# Designing a nanobody against a WhiB family regulator

The target is a WhiB family transcriptional regulator from Streptomyces chartreusis.

Target sequence: MSGNHVALRGDWRSSAACTRPGVDFGIFFAPPRGRVPRAWDRRAKAVCASCPVARECLTVALDNREATGVWGGRTPKERRSLLKRRKDSGRGL

Starting nanobody, numbered sequentially along the chain: QVQLVETGGGLVQPGGSLRLSCTASGFTVSDNIMTWYRQAPGKQRELVAVIQTSGDETNYTDSVRGRFTISRDNTKNMVYLQMNSLKPEDTAVYYCNVFFSNSWGQGTQVTVSS

This is the structural model for those sequences.
């Protein structure tokens, strides 16, 4: 199936947990100043844990090299590590 | 057919203001999380601002917080980025997109220079 049929309204995007009413989008981003709480990502990861399309979300974030935010349950630091492991050999995680 | 067209870029002096517009067709802006990204020469594209599907919940990258404001007009199916107190570091091509999209348009160039 070609991807250009409904490119921006892929079936999986409408199922993403972070688009649900009442979800505070700010929880997905580290606080803006130097006193970043160690568990700043905890609420975002809880939302992503209930997300039926977290894998698809993570794939998009890795493909786009997203530098900020929790995507698919992974922080920027975790995604940088995943990208390095995938590039090195294609070995499974 | 889904399209996003960015306009409003230009050359401006430091301390100046610009308002970028994003015209959406083929989908409804109010049903989607909408974003602005930017890409400076030689750098990775970075998320600048995001606006949630409901209410006026927004978030910004640190470097623009307090200076940039994302908004939308659902009756016109448009998204805006108001950029105030512009700095040379804000020089970039700016892109509007739907959250989770890896398809990018042409963008609009913003140049902040004396």
């Amino acid at each position: 199936m070609s991807g250009n049929h409904v490119a921006l309204r892929g079936d999986w995007r409408s199922s993403a947990a972070c688009t649900r009413p009442g979800v505070d989008f700010g929880i997905f981003f580290a606080p803006p100043r130097g006193r970043v709480p160690r568990a700043w990502d905890r609420r975002a990861k809880a939302v992503c844990a209930s997300c039926p399309v977290a894998r698809e979300c993570l794939t998009v974030a890795l493909d786009n090299r997203e530098a900020t935010g929790v995507w698919g349950g992974r922080t920027p630091k975790e995604r940088r590590s995943l990208l390095k492991r995938r590039k090195d050999s294609g070995r499974g995680l | 057919q889904v399209q996003l067209v960015e306009t409003g870029g230009g050359l401006v002096q430091p301390g100046g203001s610009l308002r970028l517009s994003c015209t959406a067709s083929g989908f409804t802006v109010s049903d989607n999380i909408m974003t602005w990204y930017r890409q400076a020469p030689g750098k990775q594209r970075e998320l600048v601002a995001v606006i949630q599907t409901s209410g006026d919940e927004t978030n910004y990258t640190d470097s623009v917080r307090g200076r940039f404001t994302i908004s939308r007009d659902n009756t016109k199916n448009m998204v805006y980025l108001q950029m105030n107190s512009l700095k040379p570091e804000d020089t970039a091509v700016y892109y509007c997109n739907v959250f989770f999209s890896n398809s990018w348009g042409q963008g609009t160039q913003v140049t902040v220079s004396s």

Every structure and binding change here is a computer prediction, not an experimental observation.

## The binder's CDR loops

True or false: p.Gln52Lys would favor predicted binding to the target. Binder Gln52 lies in CDR2. Its partners are unknown, because the starting design, our running best, has no reliable modelled placement on the target.

False; predicted binding is about the same. The added positive charge leaves the placement uncertain.

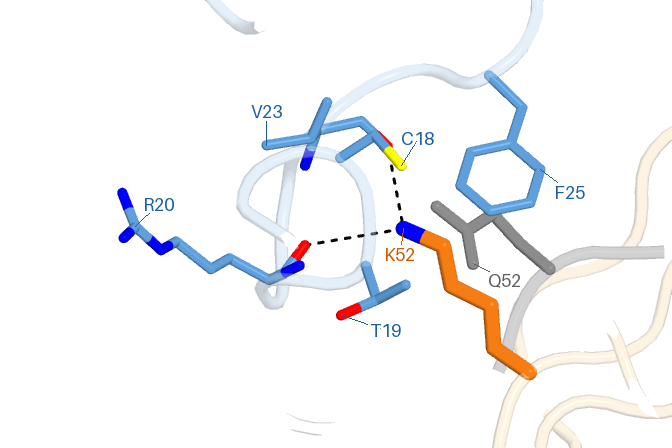
Close-up of p.Gln52Lys with target Cys18, Arg20, Val23 and Phe25, showing the old side chain in gray, the new one in orange and target residues in blue. Here and below, any dashes link polar atoms that lie close in one sampled model; the text counts only contacts that most of the models share.

Good or bad for binding: p.Ile33Val in CDR1 with p.Gln52Lys, p.Ser54Ala and p.Asp56Gly in CDR2? None of the old residues has a known partner.

Neither, by prediction. Trimming three side chains alongside the lysine still yields no dependable interface.

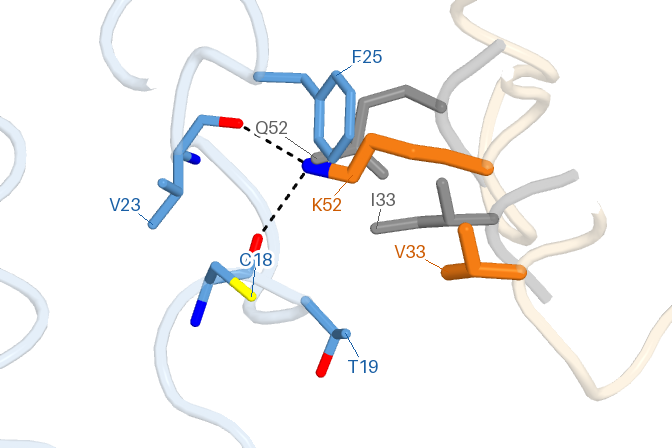
Close-up of p.Gln52Lys and p.Ile33Val with target Cys18, Thr19, Val23 and Phe25.

Does p.Ile33Val alone push affinity up or down? Binder Ile33 has no assignable contacts.

Neither direction, the model suggests. Valine is one carbon smaller, and the complex stays unresolved.

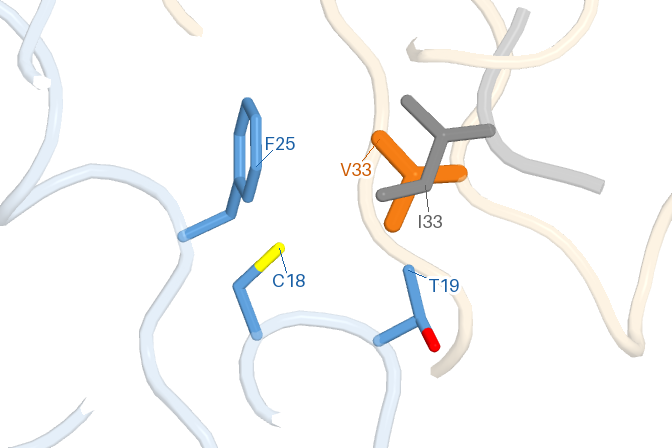
Close-up of p.Ile33Val with target Cys18, Thr19 and Phe25.

Is the target held more firmly with p.Gln52Met and p.Glu57Tyr in CDR2 plus p.Phe100Gln and p.Ser101Asp in CDR3? The old residues' partners are again unknown.

No, less firmly in the prediction. Losing an aromatic ring from CDR3 might cost hydrophobic contact, but there is no trustworthy structure to explain the drop.

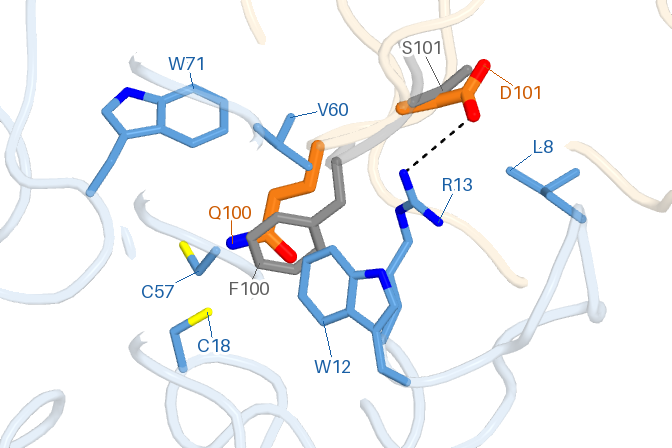
Close-up of p.Phe100Gln and p.Ser101Asp with target Trp12, Arg13, Cys57 and Trp71.

Would a variant with p.Ile33Leu, p.Glu57Pro, p.Asn59Leu and p.Asn102Gly bind better or worse? These binder positions span all three CDRs and have no established contacts.

Neither; it is expected to bind about equally. Its placement remains uncertain, so the starting design stays the running best.

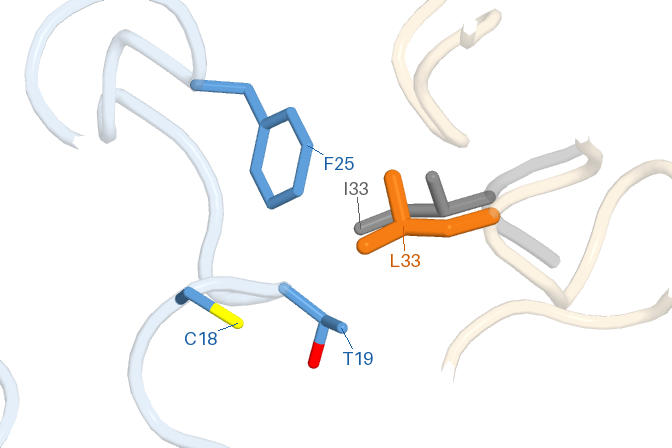
Close-up of p.Ile33Leu with target Cys18, Thr19 and Phe25.

## CDR2 and CDR3 against the target surface

Is the p.Asn59Tyr variant worse at binding than the running best? Binder Asn59 is a small polar CDR2 residue without a defined partner.

No, it is predicted to be better, and it becomes the running best. A credible complex appears, with Tyr59 resting against target Phe25 and Phe29. Its ring probably offers these exposed aromatic residues a hydrophobic surface that asparagine lacks.

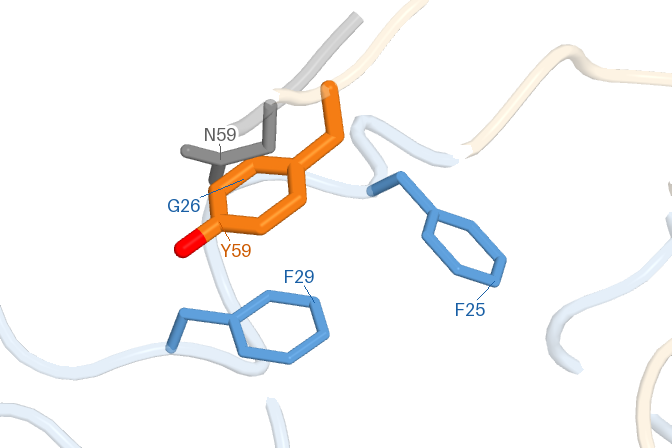
Close-up of p.Asn59Tyr with target Phe25, Gly26 and Phe29.

True or false: p.Thr53Ile with p.Asn102His would favor binding. Binder Thr53 in CDR2 grazes target Thr19, while Asn102 in CDR3 brushes target Asp63 and Asn64.

False; computed binding hardly changes, and neither replacement is kept. Ile53 leans on target Thr19, and His102 contacts target Val60 and Asp63, hydrogen bonding to the latter. Additional contacts need not bring a predicted gain.

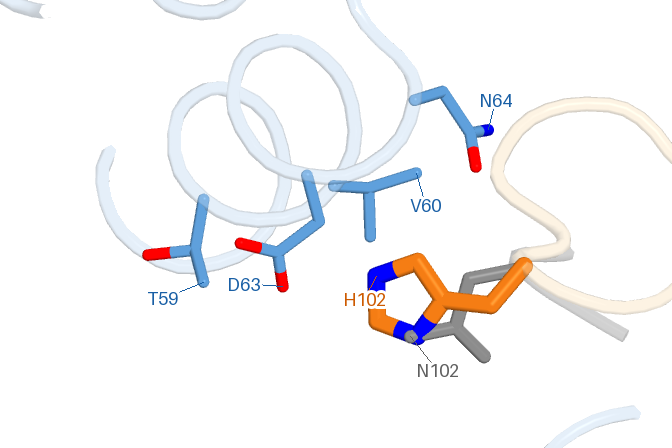
Close-up of p.Asn102His with target Val60, Asp63 and Asn64.

Good or bad for binding: p.Ser54Thr, p.Glu57Pro, p.Tyr59Asn and p.Asn102Thr together? Binder Ser54 has no lasting contact, and Glu57 sits near the similarly charged target Asp24. Binder Tyr59 covers target Phe25 and Phe29, and Asn102 skims target Asp63 and Asn64.

Bad, the model predicts, and the placement becomes unreliable again. Removing the tyrosine that established the complex is the likeliest cause, although the other replacements could contribute.

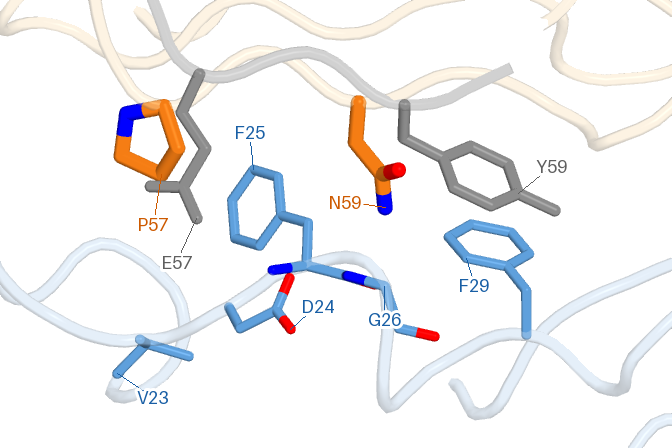
Close-up of p.Tyr59Asn and p.Glu57Pro with target Asp24, Phe25 and Phe29.

Does p.Phe100Arg move affinity up or down? Binder Phe100 in CDR3 nestles among target Trp12, Arg13, Ala16, Cys18, Cys57 and Trp71, and makes a backbone hydrogen bond to Arg13.

Neither, as far as the prediction shows, so Phe100 stays. Arginine keeps that bond and the packing with target Trp12, Arg13, Cys57 and Trp71. It loses Ala16 and Cys18, and binder Gln52 parts from target Phe25. Arginine's long hydrocarbon stem may stand in for the ring.

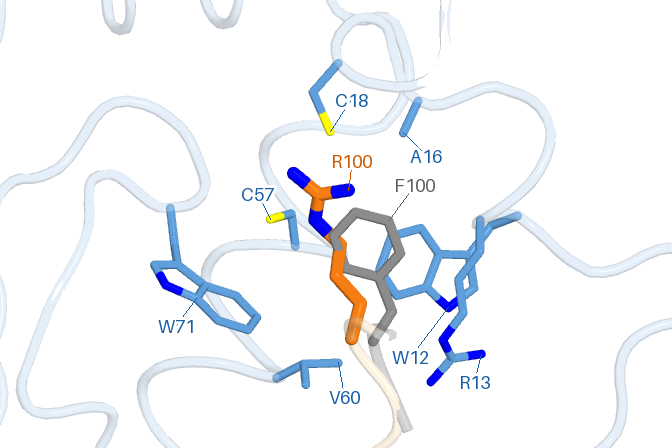
Close-up of p.Phe100Arg with target Trp12, Arg13, Cys57 and Trp71.

Does p.Asn102Thr leave the target bound more firmly? Binder Asn102 has only glancing contact with target Asp63 and Asn64.

No, just as firmly by prediction, and it is not adopted. Threonine meets target Val60 instead. Together with the histidine result, this suggests a tolerant position.

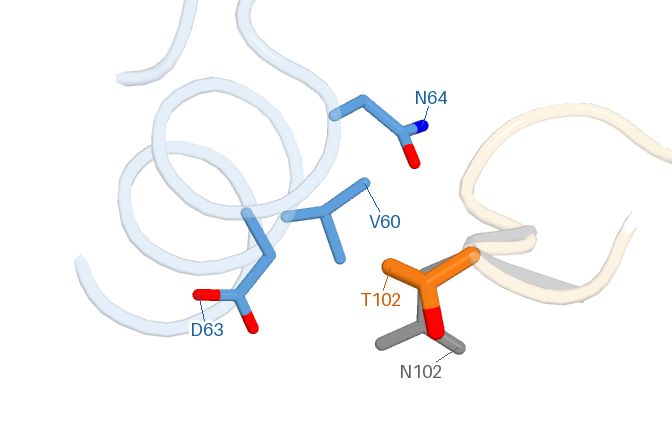
Close-up of p.Asn102Thr with target Val60, Asp63 and Asn64.

Would the p.Glu57Pro variant bind better or worse? Binder Glu57 holds a negative charge close to target Asp24.

Neither; modelled binding is similar, and Glu57 remains. Proline removes the charge but finds no stable partner, while binder Thr58 gains contact with target Phe25. Any repulsion was probably minor.

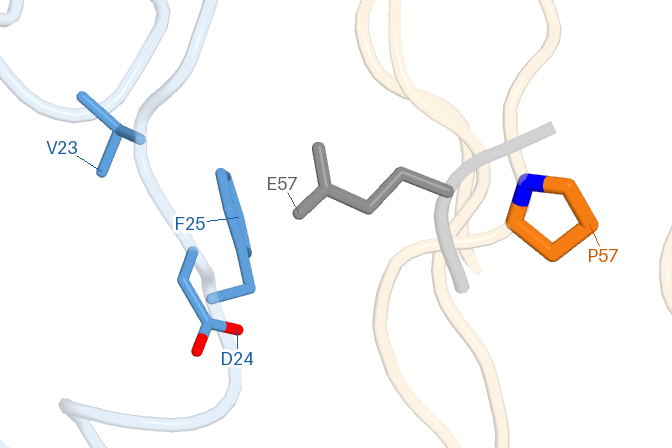
Close-up of p.Glu57Pro with target Val23, Asp24 and Phe25.

## The target's aromatic residues and their neighbors

Is a variant with p.Glu57Lys and p.Phe99Pro worse at binding? Binder Glu57 neighbors target Asp24, and Phe99 in CDR3 lies against target Phe25 and Trp71.

Yes, it is predicted to be worse, and it has no convincing placement. Lysine ought to suit a nearby aspartate, so suspicion falls on proline, which removes an aromatic ring and constrains the backbone. Neither replacement is tested alone.

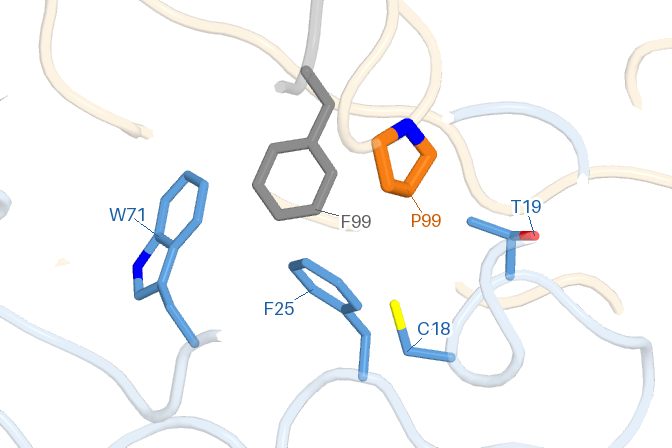
Close-up of p.Phe99Pro with target Cys18, Thr19, Phe25 and Trp71.

True or false: p.Tyr59Leu would favor binding relative to the running best. Binder Tyr59 spans target Phe25 and Phe29.

False; predicted binding is essentially unaffected, and Tyr59 stays. Leucine keeps only the Phe29 contact. Binder Asn102 gains a hydrogen bond to target Asp63, while binder Gln52 loses one to the backbone of target Cys18. Hydrophobic bulk may be enough here, though context seems to matter: Leu59 brought no gain in the earlier variant with three other replacements.

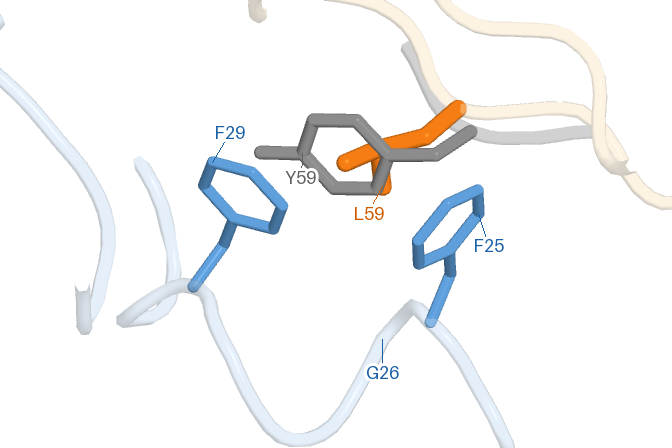
Close-up of p.Tyr59Leu with target Phe25, Gly26 and Phe29.

Good or bad for binding: p.Phe27Tyr and p.Asn32Trp in CDR1, p.Asp56Asn in CDR2 and p.Phe100Leu in CDR3? The first three old residues make no persistent contact. Binder Phe100 occupies the pocket around target Trp12, Arg13, Cys57 and Trp71.

Good, according to the model, and all four enter the running best. Trp32 reaches target Ala7, Asp11, Arg13 and Ser14, while Tyr27 and Asn56 still lack steady partners. Leu100 keeps the main pocket contacts and the backbone bond but gives up target Ala16 and Cys18.

Binder Phe99 now touches target Cys18, binder Asn102 hydrogen bonds to target Asp63, and binder Gln52 loses its bond to the Cys18 backbone. The broad new tryptophan surface is a plausible source of the gain, but no variant isolates it.

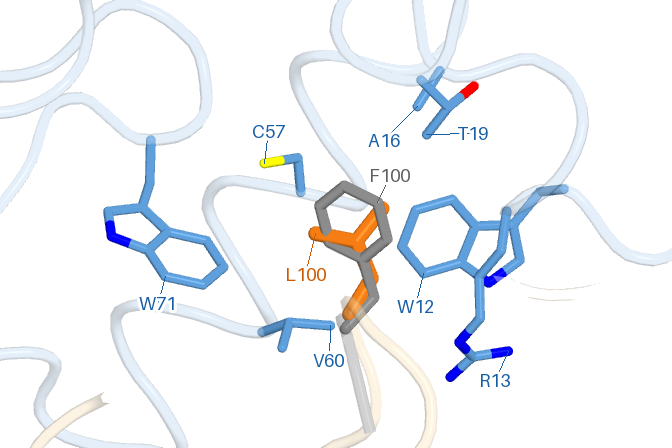
Close-up of p.Phe100Leu with target Trp12, Arg13, Cys57 and Trp71.

## The middle of the interface

Do p.Leu100Pro and p.Ser101Ala push affinity up or down? Binder Leu100 contacts target Trp12, Arg13, Cys57 and Trp71. It makes a backbone hydrogen bond to Arg13, as binder Ser101 does to target Asn64.

Down, in the prediction, so the pair is dropped. Both bonds survive, but Pro100 trades target Trp71 for Val60 and the nanobody shifts. Binder Tyr59 leaves target Gly26, and binder Asn102 and Trp104 lose hydrogen bonds to target Asp63 and Asn64, respectively.

New contacts from binder Ile33 to target Cys18, and from binder Gln52 to the target backbone at Cys18 and Val23, apparently do not compensate. Proline may distort CDR3, though alanine's share is unknown.

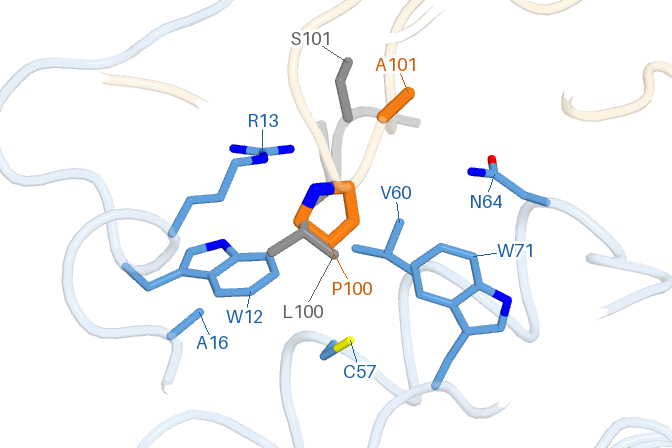
Close-up of p.Leu100Pro and p.Ser101Ala with target Trp12, Arg13, Val60, Asn64 and Trp71.

Do p.Ile33Val and p.Gln52Lys leave the target bound more firmly than the running best does? Binder Ile33 rests on target Thr19 and Phe25, and binder Gln52 also touches Phe25.

Yes, far more firmly by prediction, and both are kept. Lys52 hydrogen bonds to the target backbone at Cys18, Arg20 and Val23 while lying along Thr19 and Phe25. Val33 retains only Thr19. Binder Glu57 gains contact with target Pro21 and a hydrogen bond to the backbone of Gly22.

Lysine's ammonium group suits a cluster of backbone carbonyls, and the smaller valine may make room for it. Each replacement was neutral on the starting design, as was a variant containing both. Their benefit probably depends on an interface that is already in place.

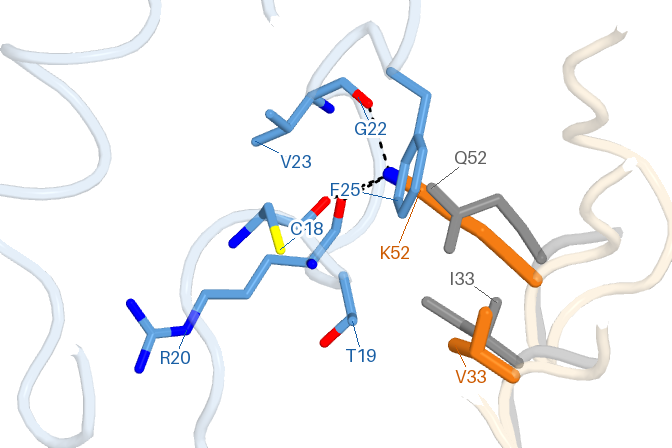
Close-up of p.Gln52Lys and p.Ile33Val with target Cys18, Thr19, Arg20, Gly22, Val23 and Phe25.

## What the target asks of a binder

The best design overall carries p.Phe27Tyr, p.Asn32Trp, p.Ile33Val, p.Gln52Lys, p.Asp56Asn, p.Asn59Tyr and p.Phe100Leu. It has a confidently modelled interface and is predicted to bind far better than the start.

Final sequence: QVQLVETGGGLVQPGGSLRLSCTASGYTVSDWVMTWYRQAPGKQRELVAVIKTSGNETYYTDSVRGRFTISRDNTKNMVYLQMNSLKPEDTAVYYCNVFLSNSWGQGTQVTVSS

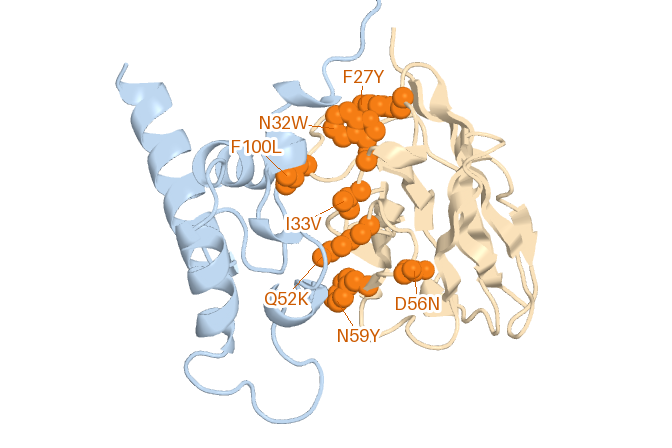
The whole final complex, with the target in pale blue, the binder in pale orange and side chains that differ from the start as orange spheres.

The predictions favor covering the target's aromatic residues. Binder position 59 wants a hydrophobic side chain, tyrosine or leucine, facing target Phe29, and binder Phe99 bridges target Phe25 and Trp71. At binder position 100, phenylalanine, leucine and arginine all supply enough hydrocarbon surface for the pocket by target Trp12 and Trp71.

With those in place, the predictions favor binder Lys52, paired with Val33, donating hydrogen bonds to the target backbone from Cys18 to Val23. Binder Trp32 extends the final interface to target Leu8, Asp11 and Arg13. The framework contributes too, with binder Tyr37, Gln44 and Trp104 hydrogen bonding to target Glu66, Arg65 and Asn64, respectively, though these positions were never varied.

Changes at binder position 102, or removing the charge at 57, offer little predicted benefit. The predictions argue against asparagine at 59, proline at 99 or 100, and glutamine at 100 with aspartate at 101, with the caution that the losing variants all combined several replacements.